Target sequence: MVHQQTLDAPTVQTSEKTTCLLVEDNAFVSDAYQIVLEGGGFRVCQVAASEPDAIDAILTRRPDVALVDIDIDGGDSLGVATALIAKDVPVAFVTGHPRSVLPAPFSTLPYLQKPVSRAALLALVQRLEEMRDR

Starting binder sequence: SPEEDRAGLEALIRLLQPALRVLRQARARFWQADRRFYRAIRRGESREIIDQAEREADEAYERYQKLKRHYPGLAEQLMRVARAIQ

The two are predicted to dock like this:
């Protein structure tokens, strides 16, 4: 169903935007990433700071792609990544930890180490979008 | 000095909070309306219910986008903060 028409025609076409789930427990970091991604033409459909919140978001509305930090409230995000993989949602890690802390199969997922630039963040999500469109 | 740099960062964070609270609230309202719309579709609700949920989601999205335009430069300032706190 077409979600939006004409009301946003000059600036935004929401029915065409790739939706992103962001799993990040630092509110300032998540706000920054959201605004950057939205400026690049993506839509952040939800931000979750914990595994229960992330799982609820996935089950409510399956995102097109996801960015996940390894450390979140109450532990790590590997359970969230597992759920995303099970739903065929392309997922990347954006984290302060080196890739070597990730066990298989998570060690092969797209990855970006903090601190990240605006350009690197947008490029990562564009890569995930391409994986989904295949 | 590291103490002065940290204090300056914390002051910038506090300065940005009012704008972020406004935008977070508008964004949460959009996300809530968007979820209601998709749930209505999934449940097979009547055409009237689905159309109303879609209008509410579109209106909430428009309000959020309009508010964002009141804070030019926020993305750059937020990324500066985000990069500093890793």
């Amino acid at each position: 169903m077409v979600h939006q028409q004409t009301l946003d025609a000059p600036t935004v076409q929401t029915s065409e935007k790739t939706t992103c789930l962001l799993v990040e427990d630092n509110a300032f970091v998540s706000d920054a990433y959201q605004i950057v991604l939205e400026g690049g033409g993506f839509r952040v459909c939800q931000v979750a700071a914990s595994e229960p919140d992330a799982i609820d978001a996935i089950l409510t509305r399956r995102p097109d792609v996801a960015l996940v930090d390894i450390d979140i409230d109450g532990g790590d995000s590997l359970g969230v990544a597992t759920a995303l993989i099970a739903k065929d949602v392309p997922v990347a890690f954006v984290t302060g930890h080196p890739r070597s802390v990730l066990p298989a199969p998570f060690s092969t997922l797209p990855y970006l180490q903090k601190p990240v630039s605006r350009a690197a963040l947008l490029a990562l999500v564009q890569r995930l979008e391409e994986m989904r469109d295949r | 000095s590291p103490e002065e740099d940290r204090a300056g960062l914390e002051a910038l964070i506090r300065l940005l909070q009012p704008a972020l609270r406004v935008l977070r609230q508008a964004r949460a309202r959009f996300w809530q309306a968007d979820r209601r719309f998709y749930r209505a579709i999934r449940r097979g609700e009547s055409r009237e219910i689905i159309d109303q949920a879609e209008r509410e989601a579109d209106e909430a999205y428009e309000r959020y986008q309009k508010l964002k335009r009141h804070y030019p430069g926020l993305a750059e300032q937020l990324m500066r903060v985000a990069r500093a706190i890793q």

The target came from a Rhodanobacteraceae response regulator with CheY-like receiver, AAA-type ATPase and DNA-binding domains. The binder, an 86-residue minibinder, laid its three helices around the target helix carrying F28, D31, I35 and E38. To one side lay a largely hydrophobic patch reaching target V116, and to the other a more polar surface around target R43, T60 and R61.

All structures and binding outcomes here were computed, not measured. Swapped residues are always the binder's, and their contact partners the target's.

## Candidate 1: R24Q and Y61F

R24 formed a salt bridge with target D31, while Y61 lay against V12 and T14 and hydrogen-bonded to K17. The likely effect of the swaps was much weaker predicted binding. No reliable pose emerged. Losing either the charge or the hydroxyl could have been responsible.

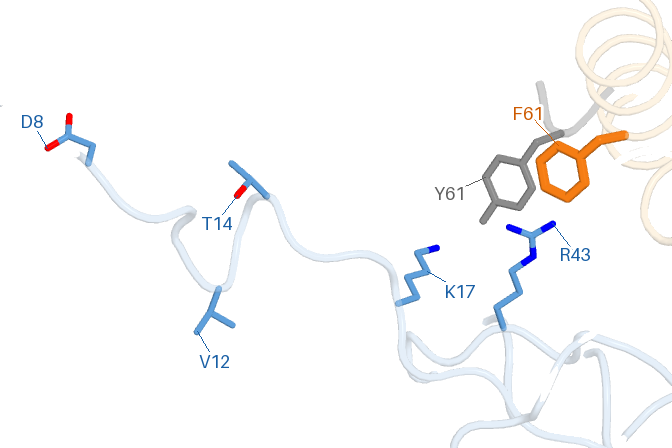
Y61F near target V12, T14 and K17, with the old side chain gray, the new one orange and target residues blue. These views use one predicted model apiece and draw its polar contacts as dashes; the discussion ignores those that don't recur across predictions.

## Candidate 2: L20K and R42F

L20 rested on target F28 and D31, and R42 hydrogen-bonded to the T60 backbone. With these helix 1 swaps, the binder was predicted to hold the target far less firmly. It could not be placed with confidence. I suspect the cost of burying lysine beside F28, though phenylalanine also gave up hydrogen bonding.

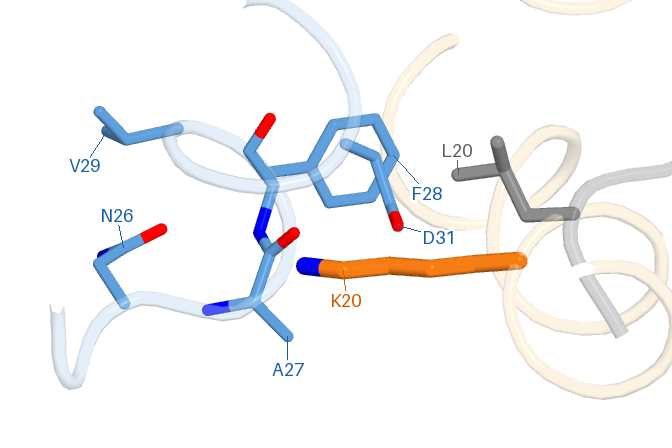
L20K laid onto the earlier pose, near target F28, V29 and D31.

## Candidate 3: M79E

M79, on helix 3, nestled among target A32, Y33, V36, V116 and S117. With M79E, the prediction was that the binder may well bind less avidly. The pose was uncertain, but a carboxylate probably suited this mostly nonpolar pocket poorly.

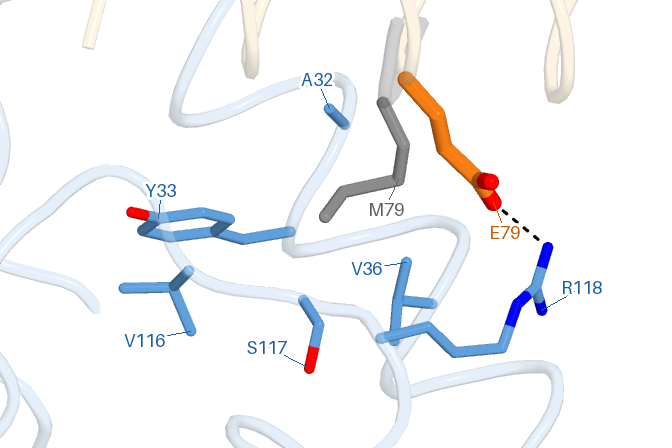
M79E among target A32, Y33, V36 and V116.

## Candidate 4: W31Y and K68R

W31 covered target Q34 and C45 through V47, hydrogen-bonding to the V44 and C45 backbones. K68 paired with target E38. In a word, the prediction was better, and by a wide margin, making this the current lead.

Y31 hydrogen-bonded to target Q34 and the V44 backbone and touched V44, C45 and V47. R68 lay across target I35 and E38 without the salt bridge. The smaller ring may have fitted the strand more comfortably, or arginine may have covered the helix better; neither swap was tested alone.

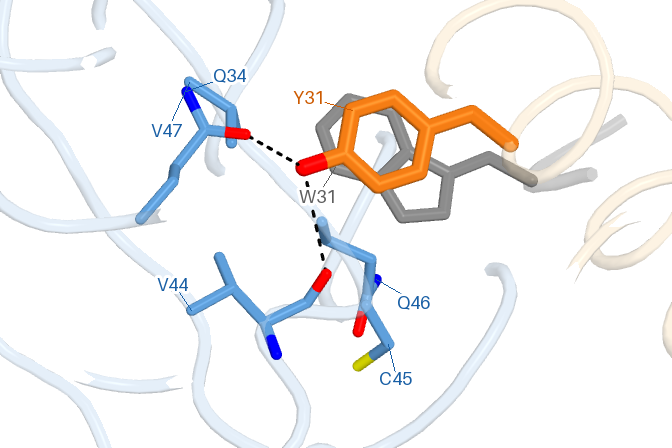
W31Y beside target Q34, V44, C45 and V47.

## Candidate 5: R27H and H70Q

In the current lead, R27 touched and hydrogen-bonded to target Q34, while H70, on helix 2, had no steady partner. Predicted affinity increased, and both swaps were carried forward.

H27 stayed against target Q34 and took up a hydrogen bond to the V44 backbone as binder Y31 lost its own. Q70 had no lasting contact. That points toward the compact imidazole suiting the strand edge, although Q70 could have helped indirectly.

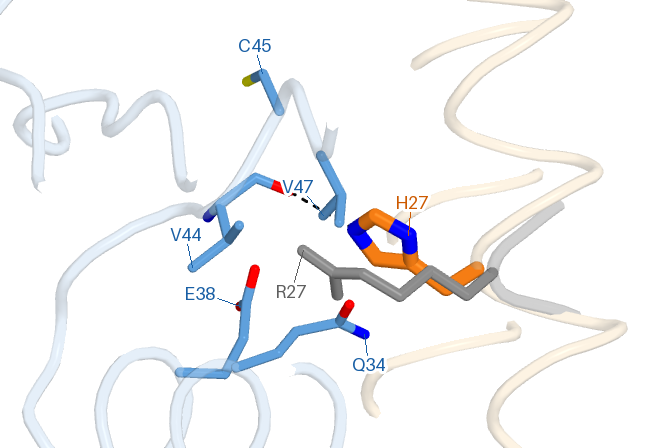
R27H near target Q34, E38 and V44.

## Candidate 6: I13K

I13, early in helix 1, leaned on target F28. The likely effect of I13K was stronger computed binding, and this became the current lead. K13 still touched F28, and no new contact explained the gain. Lysine can lay its methylenes against a ring while keeping its charge in water, which may have suited this spot.

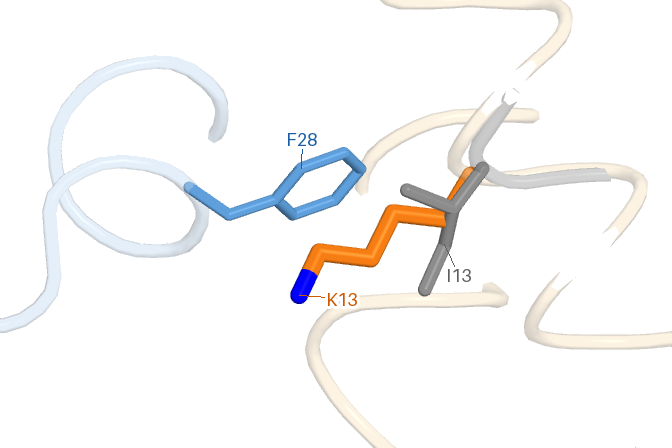
I13K beside target F28.

## Candidate 7: Y61F and I85Q

Y61 now hydrogen-bonded to target K17 and E38 and lay against E38 and R43. I85 touched target F28. With both swaps, the modelled binder held the target less firmly.

F61 kept the packing but not the hydrogen bonds, and Q85 only grazed target N26, F28 and V29. Either loss could have mattered, though both candidates lacking this tyrosine hydroxyl had now fared worse.

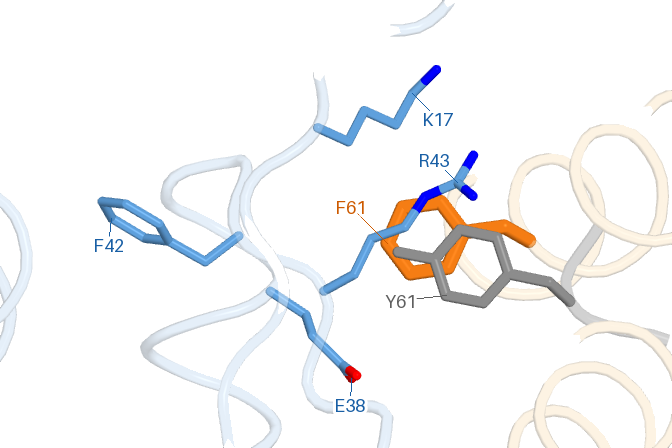
Y61F near target K17, E38 and R43.

## Candidate 8: H27R and R68K

H27 met target Q34 and the V44 backbone, and R68 rested on E38. With both starting residues restored, the binder was expected to bind far less avidly.

R27 formed a salt bridge with target D31 and K68 with E38, but position 27 lost its backbone hydrogen bond. Fit apparently counted for more here than added charge pairs.

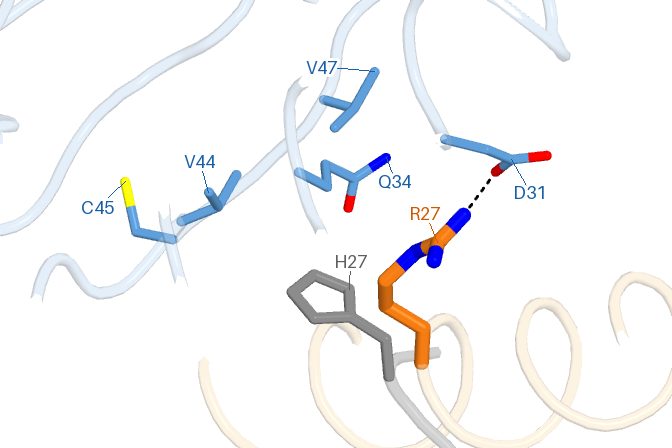
H27R near target D31, Q34 and V44.

## Candidate 9: F30L and E54P

F30 lay over target R43 and C45, while E54 had no stable contact. My word for this prediction would be worse, and considerably so. L30 reached R43 but no longer C45. Proline may also have disrupted helix 2, where binder Y61 and Y64 lost hydrogen bonds to the target.

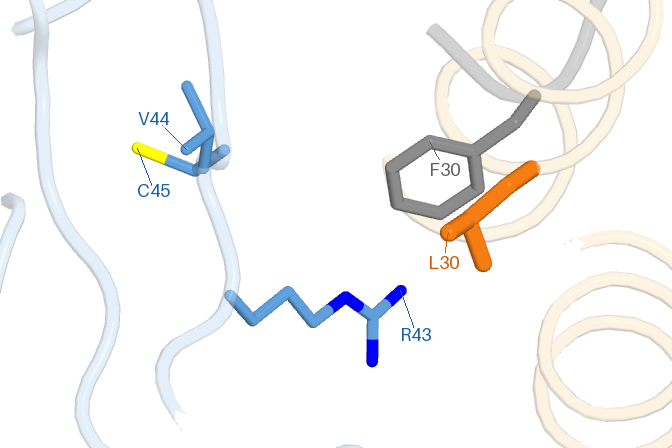
F30L beside target R43, V44 and C45.

## Candidate 10: K13L and H27M

K13 lay on target F28, and H27 touched Q34 and bonded to the V44 backbone. Against the current lead, predicted affinity decreased sharply. L13 retained F28, and M27 met Q34 and E38 but lacked the backbone bond. That bond, or a preference for lysine at position 13, could explain the drop.

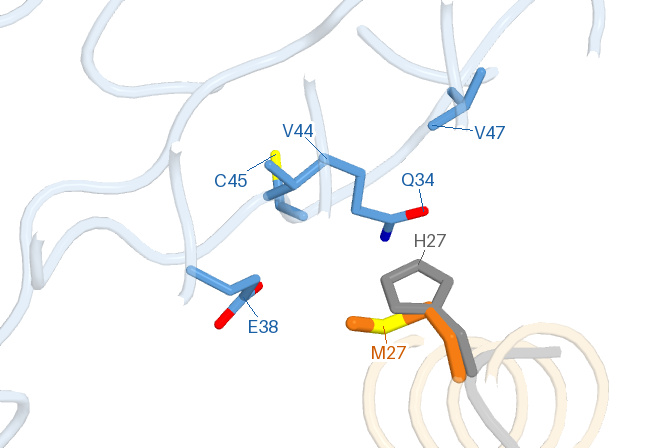
H27M near target Q34, E38 and V44.

## Candidate 11: I41V

I41, late in helix 1, made no persistent contact with the target. The swap likely left predicted binding neither stronger nor weaker, and it was not kept. V41 had no steady partner either, so trimming a carbon there presumably mattered little.

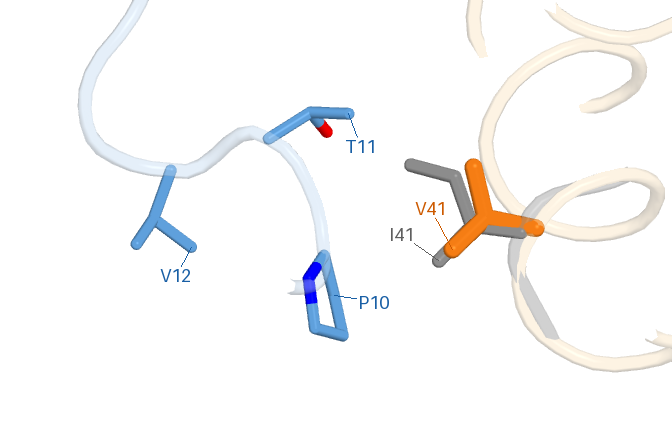
I41V with target P10, T11 and V12.

## Candidate 12: K13I and M79E

K13 touched target F28, and M79 occupied its pocket, now also reaching R118. With these swaps, the binder was computed to hold the target much less firmly.

The pose shifted and I13 scarcely met F28. E79 touched target S117 and R118, bonding to the latter's backbone, but abandoned A32, Y33, V36 and V116. The charge seemed to avoid the pocket, consistent with M79E alone.

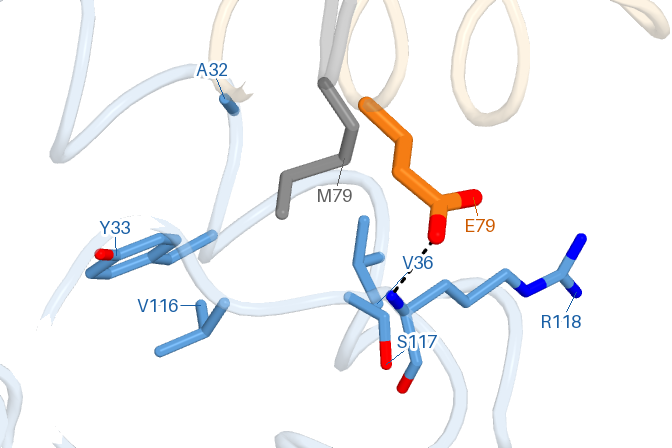
M79E with target A32, V36, S117 and R118.

## Candidate 13: R35Y and A82V

R35 formed a salt bridge with target D56 and touched T60, while A82 just brushed F28, V29 and A32. The prediction suggested that this binder may well bind less avidly. Y35 kept only T60, and V82 settled against F28 and V29. The added packing perhaps failed to repay the lost salt bridge, or itself crowded the interface.

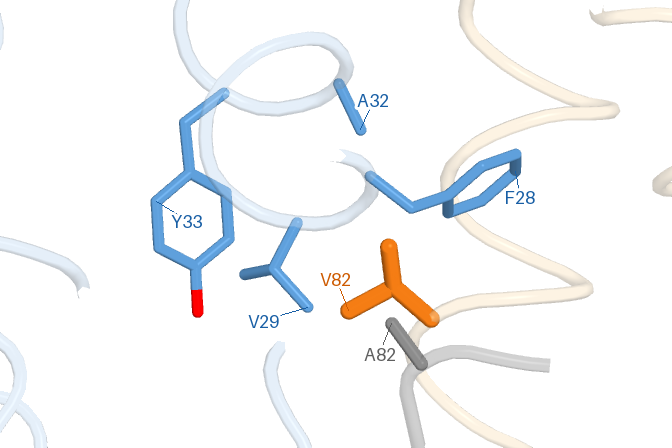
A82V near target F28, V29 and A32.

## Candidate 14: Y38E and I41T

Y38 lay against target R61 and hydrogen-bonded to it, whereas I41 had no regular partner. Summed up in a word, predicted binding was worse. The new glutamate touched R61 without forming a salt bridge, and T41 remained unengaged. Binder R35 also lost target D56 and T60, so this end of the interface may have loosened.

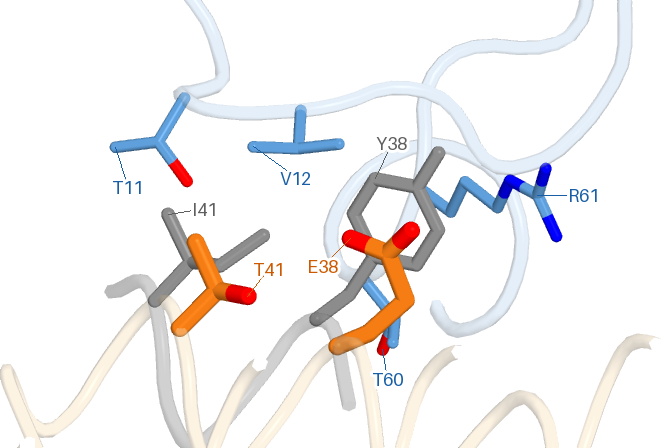
Y38E and I41T with target V12, T60 and R61.

## Candidate 15: K13V and M79Q

K13 contacted target F28, and M79 sat between the target helix and the V116 loop. Modelled affinity fell steeply relative to the current lead. There was no trustworthy pose to inspect. Even neutral glutamine may have been too polar for the pocket, though valine, a poor helix former, could share the blame.

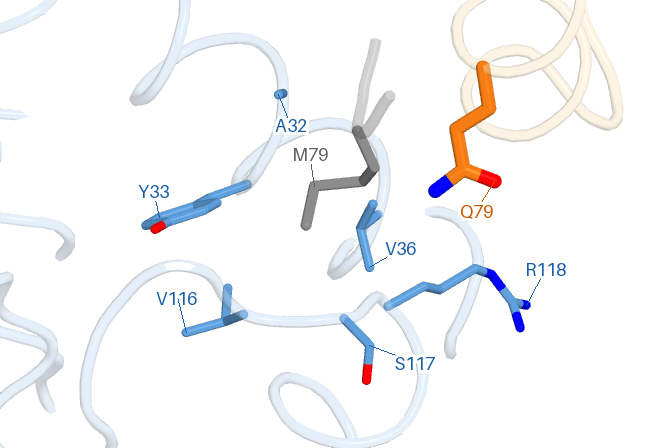
M79Q laid onto the earlier pose, among target Y33, V36 and V116.

## Candidate 16: L20E and R68T

L20 sat against target F28 and D31, and R68 against E38. The expected effect of the pair was much weaker binding. No pose was dependable. Plausibly, glutamate was repelled by D31, and threonine was too short to reach E38.

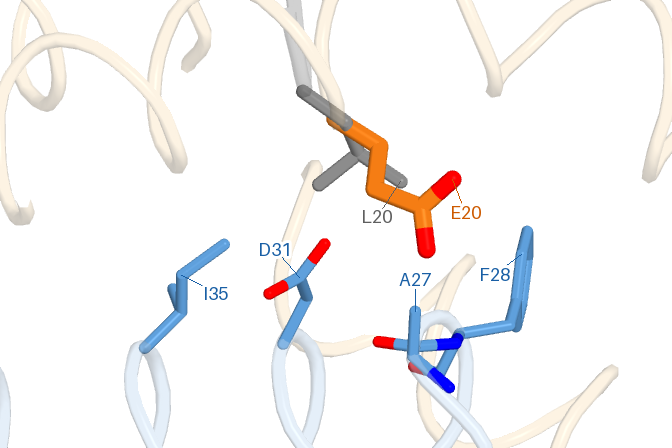
L20E near target F28, D31 and I35.

## Candidate 17: R35Q and Q65Y

R35 paired with target D56 and touched T60, while Q65 only skimmed K17 and E38. With these swaps, the binder was predicted to hold the target less firmly. Q35 kept T60 but lost the salt bridge, and Y65 found no steady partner. As with R35Y, the missing charge was a reasonable suspect, though never tested alone.

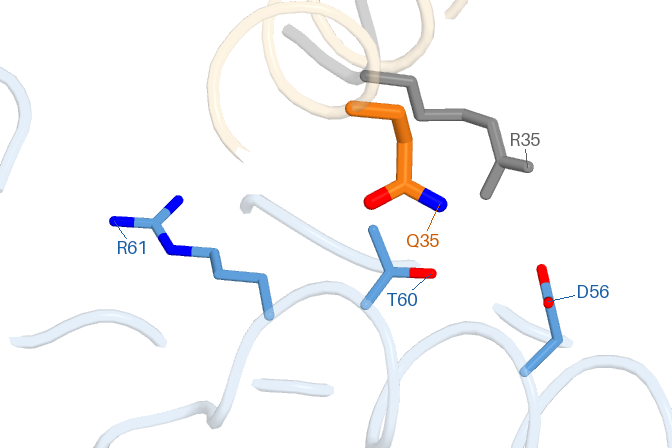
R35Q near target D56, T60 and R61.

## The final design and what the predictions favored

Candidate 6 was the best overall, carrying I13K, R27H, W31Y, K68R and H70Q. Its predicted binding was far better than the start's, and its interface was modelled with confidence.

Final binder sequence: SPEEDRAGLEALKRLLQPALRVLRQAHARFYQADRRFYRAIRRGESREIIDQAEREADEAYERYQKLRRQYPGLAEQLMRVARAIQ

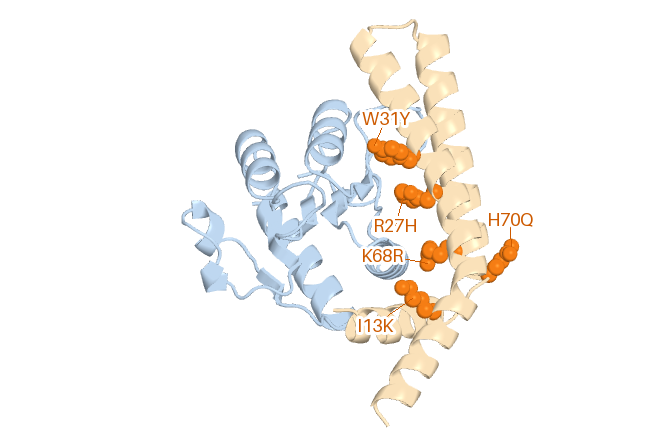
The final complex, with the target pale blue, the binder pale orange and side chains that differ from the start as orange spheres.

On the hydrophobic side, the predictions favored nonpolar binder residues: L20 against target F28, accompanied by the untested L78 and V81, and M79 in the pocket by target V36 and V116. At binder position 13, lysine beat isoleucine. That swap and M79E gave the cleanest evidence, since the other preferences rested on paired swaps.

On the polar side, they favored binder H27 hydrogen-bonding to the target strand, with aromatic F30 and Y31 alongside. Binder Y61, with its hydroxyl, and the long R68 met target E38, positively charged R35 paired with target D56, and the Y38 ring lay against target R61.

They disfavored candidates with a charge at binder position 20, a polar residue at 79, no positive charge at 35, or proline within helix 2. Extra salt bridges alone did not ensure stronger predicted binding.